Student: What is the starting design, and how does it sit?

Tutor: It is a 64-residue minibinder against a bacterial response regulator. All structures and binding effects here are computed predictions, not measurements.

Target: MEENHNQKGKKLILLVEDEITIATLMKLRLEEAGYEVITASDGFLAISLARSKKPDLILLDLMLPKLDGFTVCKLIKSSDTTKNIPIIAVTARVSPQDMERGFEVGCDAYLTKPTDFPTLLNKISELLKNKNETSPPESSKPE

Starting binder: SPKAAMLTAEQRQVLVDFAEDRIRDVHAKGNDPDSVAGSRTIIDTMAPYLLPEQVERLREMLAQ

The predicted pose of the binder on its target:
């Protein structure tokens, strides 16, 4: 008999970031905050892992090579098996047009780099609570 | 498409696998019209990244 070691008490975050030093630092900070983290260094791996691991939330840099992050977000949000996974864009793309496009393709939040880590953690917690919760629809929850 | 030429066959296959899983799920659940339309949207979104014959096969699979 073995105890189940899966992440029943920990939320799984997929961190999509192509720069290894940034990905390593963010993973460590998120793990210190109590999350389990898997990383994808490109959009193709991000799609594969979203499908196979079903993370509870995705942190997505929109500036990815070859398969851009807007397309990654749109594809994930287009499938019934992955569309309910909250996606936070964390990106150097700061223009109002890029932010508008991020929300149009289905990003649930948009944070520009650099962002302070407490702000990121608050947004993660907010989206995870809304996804997995017993609370009533949005109107019952003031700021 | 120029974007398809920039990808490896393995990268295109990741997209094909994603679409095929969605199509199989739609068929298993009885081909709900909204789900079929959603699968068509997925294929259209991927089309610039795929070879024409890959797009054609996905569309044929969805129609089955």

Binder helices 2 and 3 form most of the interface. Gln11, Val14, Leu15 and the loop residue Leu7 gather around target Phe44. Binder Phe18 lies against target Ile47, Arg51, Leu75 and Ser79, while binder Ile42 and Met46 also cover Leu75. Below, mutated residues are always the binder's and their partners the target's. The template, initially this design, is the best so far.

Student: What about tryptophan in place of Leu7 and phenylalanine in place of Gln11?

Tutor: They are expected to hurt badly. Both original residues touch Phe44, and two larger rings may crowd it, but the variant has no reliable pose to confirm that.

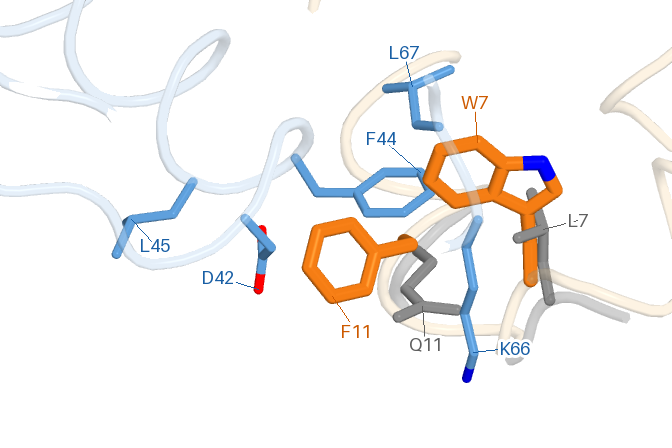
Trp7 and Phe11 overlaid on the template pose near target Phe44 and Lys66, with old side chains gray, new ones orange and target residues blue. Throughout, dashed lines are the polar contacts of just the one model drawn; the description keeps to bonds found in a majority of the models.

Student: And glutamate in place of Gln11, with arginine in place of Asp21?

Tutor: This should hurt greatly. Gln11 meets Phe44, and Asp21 forms a salt bridge with Arg51. The new placement is uncertain, but arginine facing arginine plausibly turns attraction into repulsion.

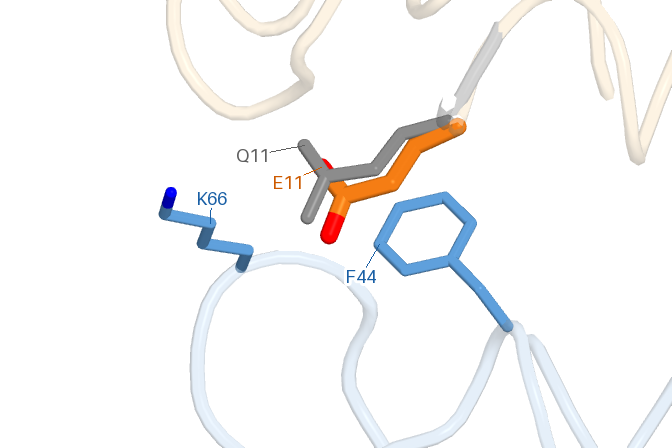
Glutamate in place of Gln11, overlaid on the template pose near target Phe44 and Lys66.

Student: Histidine in place of Ser35, and serine in place of Tyr49?

Tutor: Expect them to hurt severely. Ser35, in helix 3, has no stable partner, whereas Tyr49 rests on Leu67. Losing that ring may cost packing, though no dependable pose emerges.

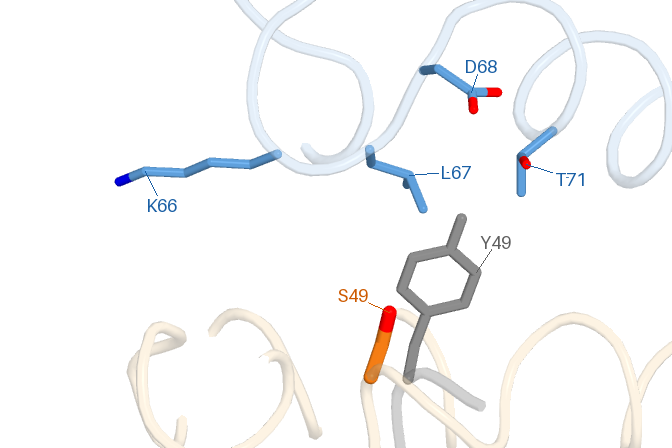
Serine in place of Tyr49, near target Leu67 and Thr71.

Student: How about tyrosine in place of Arg22 and tryptophan in place of Met46?

Tutor: The pair is expected to hurt a lot. Arg22 hydrogen-bonds to the Ser78 backbone, and Met46 lies on Leu75. Rigid rings may fit worse than these flexible chains, but the new arrangement is unresolved.

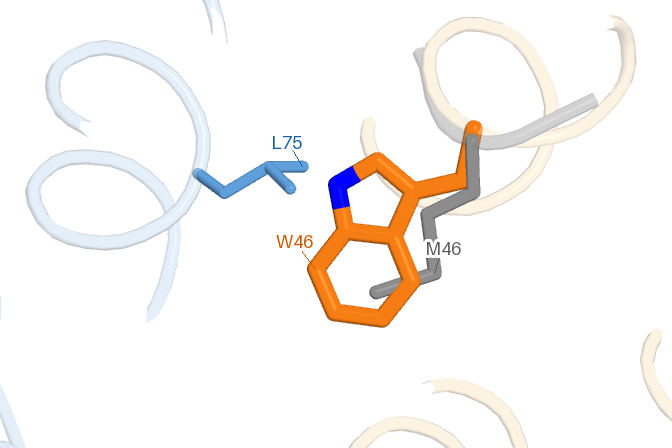
Tryptophan in place of Met46, overlaid on the template pose beside target Leu75.

Student: Glutamate in place of Asp21, tyrosine in place of Ile42 and tryptophan in place of Thr45?

Tutor: Together they should hurt badly. Glutamate keeps the charge that suits Arg51. Ile42 sits against Leu75 and Ser78, and Thr45 grazes Thr71 and Lys74, so helix 3 may become too bulky. Without a trustworthy pose, that is a guess.

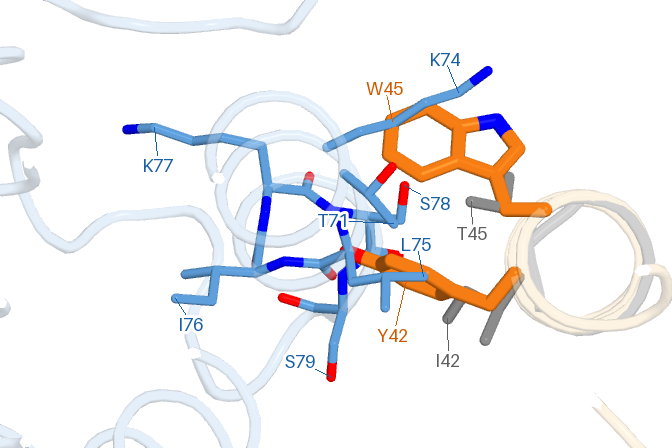
Tyr42 and Trp45 overlaid on the template pose near target Lys74, Leu75 and Ser78.

Student: What of tyrosine in place of Leu7 and phenylalanine in place of Leu15?

Tutor: These are expected to hurt heavily. Both leucines contact Phe44, and aromatic replacements again leave the docking uncertain, perhaps through crowding.

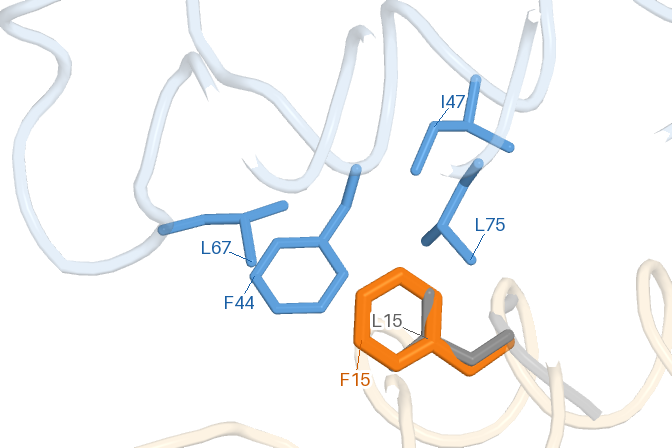
Phenylalanine in place of Leu15, near target Phe44 and Leu67.

Student: Alanine in place of Val14, with histidine in place of Arg22?

Tutor: This is expected to help greatly, and it becomes the template. Ala14 only brushes Phe44 and Ile47, where valine packed against Phe44. His22 trades the Ser78 backbone bond for a hydrogen bond and packing with Ser79. Binder Ser35 now bonds to Asp80, and binder Thr41 meets Ser78. The binder may seat better, though neither mutation can be credited alone.

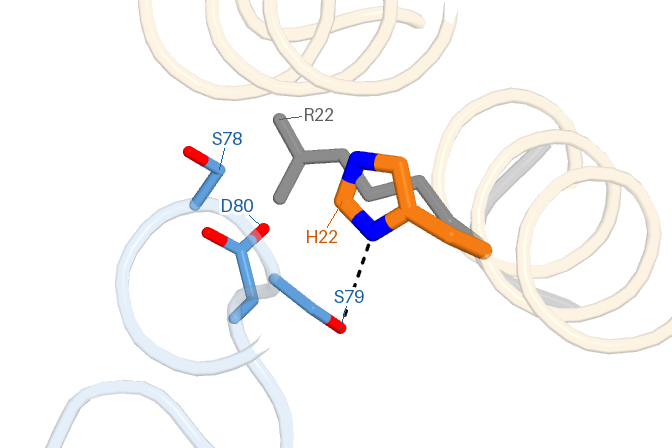
Histidine in place of Arg22, near target Ser78, Ser79 and Asp80.

Student: Glutamate in place of Gln11, aspartate in place of His22 and alanine in place of Ser39?

Tutor: They should help, and all three carry into the new template. Glu11 stays on Phe44 and adds a salt bridge to Lys66. Asp22 keeps the Ser79 bond, and Ala39, previously a serine without a partner, skims Ser78. Binder Ala14 settles onto Phe44, while binder Asp25 leaves the like-charged Asp80 and pairs with Arg51. Better charge matching is a plausible cause, which casts suspicion on Arg21 in the earlier Glu11 variant.

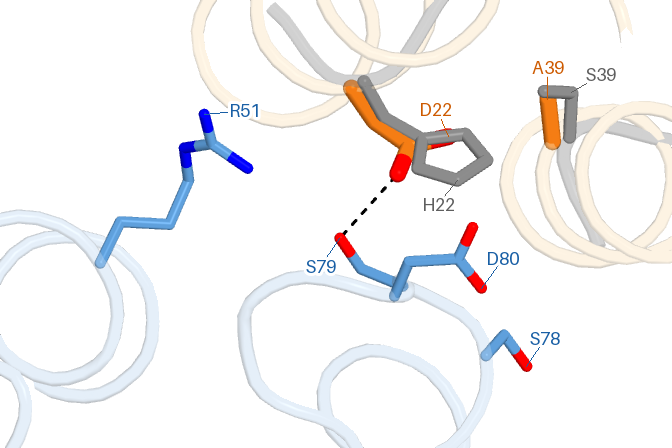
Asp22 and Ala39 near target Arg51, Ser78 and Ser79.

Student: Glutamate in place of Asp25 and leucine in place of Asp32?

Tutor: Little change is expected, so the template stays. Glu25 keeps Thr81 but loses the Arg51 bridge, suggesting that bridge is dispensable. Loop position 32 has no lasting contact either way.

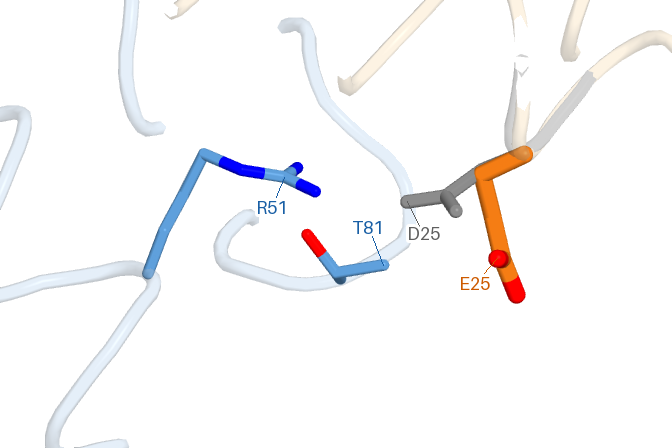
Glutamate in place of Asp25, near target Arg51 and Thr81.

Student: Phenylalanine in place of Leu7, methionine in place of Glu11 and glutamine in place of Thr45?

Tutor: The combination is expected to hurt badly. Phe7 still touches Phe44, but uncharged Met11 abandons Phe44 and Lys66 for Ser48. Gln45 loses threonine's packing on Lys74 and Leu75. The binder appears to shift, and a new bridge from its Asp17 to Arg51 does not compensate.

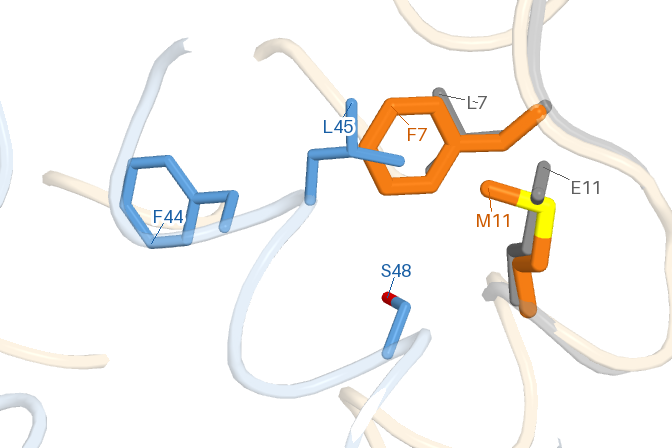
Phe7 and Met11 near target Phe44 and Ser48, with the old binder overlaid on the new pose.

Student: Glutamine in place of Leu7, methionine in place of Phe18 and serine in place of Asp25?

Tutor: These should hurt sharply. Polar Gln7 leaves Phe44. Met18 keeps Ile47 and Leu75 and reaches Ile76, but loses Arg51 and Ser79. Ser25 cannot form a salt bridge. Several anchors seem to loosen together.

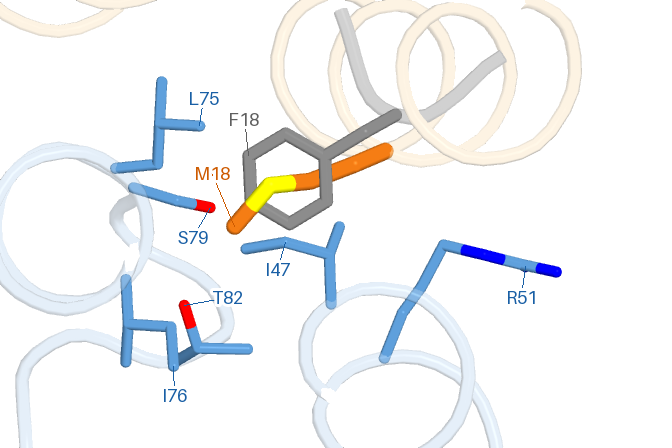
Methionine in place of Phe18, near target Ile47, Arg51 and Leu75.

Student: Methionine in place of Leu7, with valine in place of Glu11?

Tutor: Expect this to hurt considerably. Both still touch Phe44, but valine cannot pair with Lys66, and binder Asp25 moves from Arg51 toward Asp80. Poorer charge matching may explain it.

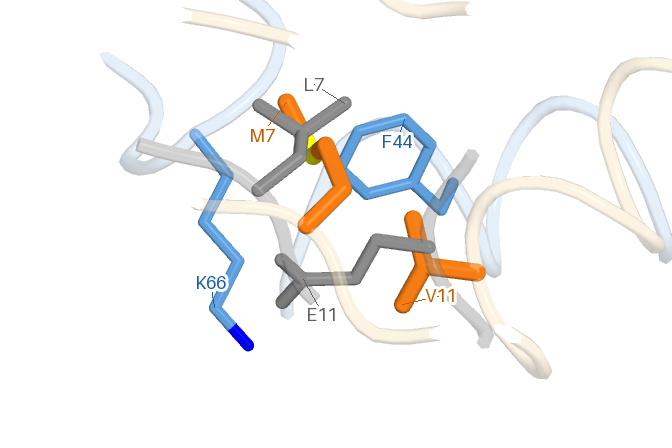
Met7 and Val11 near target Phe44 and Lys66.

Student: Aspartate in place of Glu11 and arginine in place of Met46?

Tutor: They are expected to hurt greatly. The shorter acid may miss Lys66, and arginine puts a charge where methionine covered nonpolar Leu75. The pose is too doubtful to confirm either idea.

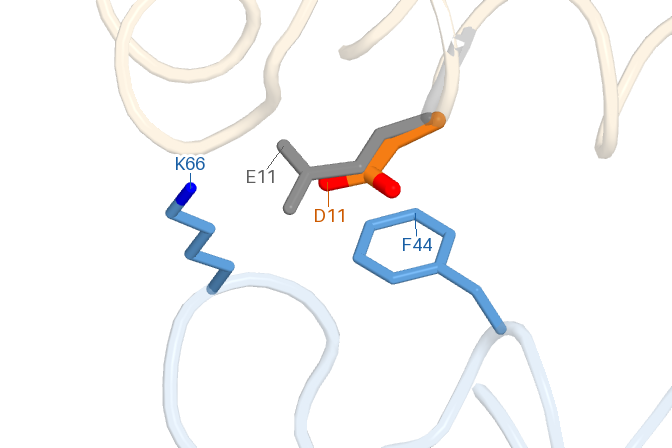
Aspartate in place of Glu11, overlaid on the template pose near target Phe44 and Lys66.

Student: Threonine in place of Phe18 and glutamate in place of Tyr49?

Tutor: This should hurt severely. It removes the ring spanning Ile47 and Leu75 and the ring covering Leu67 and Thr71. Smaller, polar replacements probably cannot fill those surfaces, though no credible pose remains to inspect.

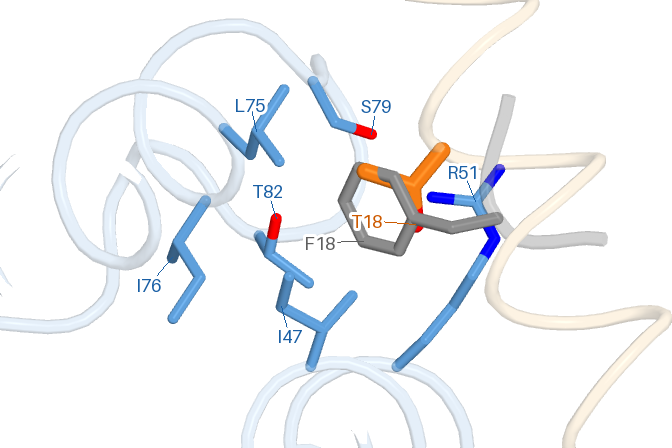
Threonine in place of Phe18, near target Ile47, Arg51 and Leu75.

Student: Histidine in place of Ala14 and phenylalanine in place of Tyr49?

Tutor: The expected effect is about neutral, and the template is kept. His14 contacts Phe44 as alanine does. Phe49 still covers Leu67 and Thr71 without tyrosine's hydrogen bond to Thr71, suggesting the ring matters more than the hydroxyl.

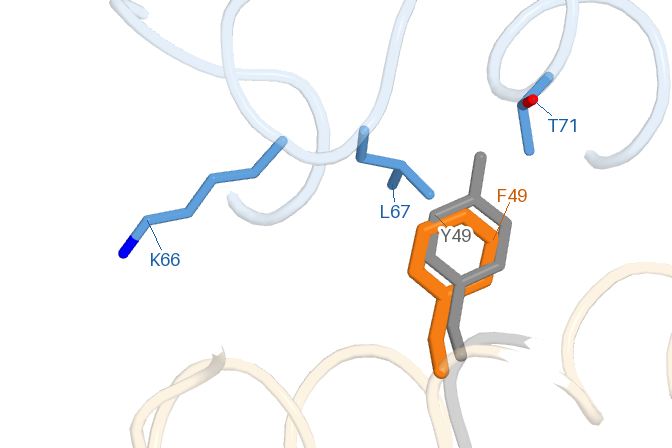
Phenylalanine in place of Tyr49, near target Leu67 and Thr71.

Student: Tyrosine in place of Asp22 and asparagine in place of Gly38?

Tutor: The two are expected to hurt a lot. Tyr22 moves its hydrogen bond from Ser79 to Asp80, and Asn38, like glycine, scarcely reaches Ser78. Binder Ala14, Asp25 and Thr41 lose their respective links to Phe44, Arg51 and Ser78, so the added bulk may displace the binder.

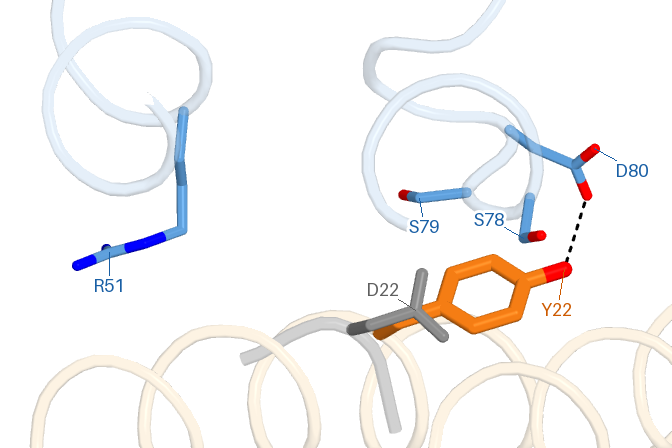
Tyrosine in place of Asp22, near target Ser79 and Asp80.

Student: Phenylalanine in place of Leu15, tryptophan in place of Phe18 and isoleucine in place of Met46?

Tutor: They should hurt badly. Phe15 adds Leu75 to its Phe44 and Leu67 contacts, and Ile46 stays on Leu75, but Trp18 loses Arg51 and Ser79. Binder Glu11 and Ala14 come off Phe44, perhaps because the larger rings prop helix 2 away.

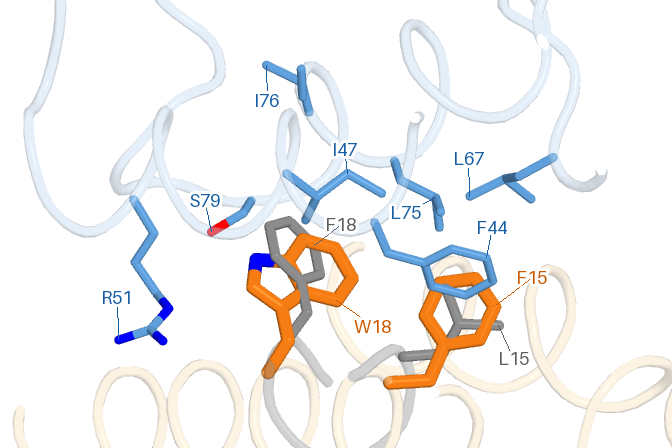
Phe15 and Trp18 near target Phe44, Ile47 and Leu75.

Student: Which design comes out best overall?

Tutor: The one carrying Glu11, Ala14, Asp22 and Ala39. It is predicted to bind far better than the start, with a confidently modelled interface.

Final binder: SPKAAMLTAEERQALVDFAEDDIRDVHAKGNDPDSVAGARTIIDTMAPYLLPEQVERLREMLAQ

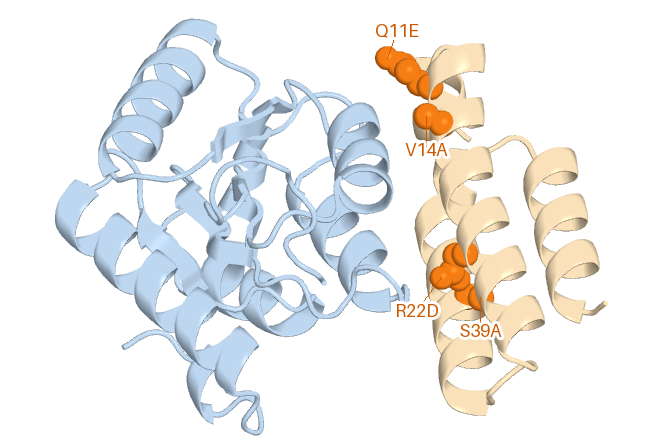
The final complex, with the target pale blue, the binder pale orange and side chains that differ from the start as orange spheres.

Student: So what does this target want from a binder?

Tutor: The predictions favor a close-fitting nonpolar core: binder Leu7 and Leu15 on target Phe44, Phe18 across Ile47 and Leu75, Ile42 and Met46 on Leu75, and tyrosine or phenylalanine at 49 over Leu67. Position 14 accepts alanine or histidine.

Around that core, they favor binder Glu11 opposite target Lys66, Asp21 opposite Arg51, an acid at 25, and aspartate or histidine at 22 bonding to Ser79. They disfavor larger aromatics in the core, stripping the rings from 18 and 49, and positive charge facing Arg51 or Leu75. Because every variant combines mutations, these preferences for individual positions remain inferences.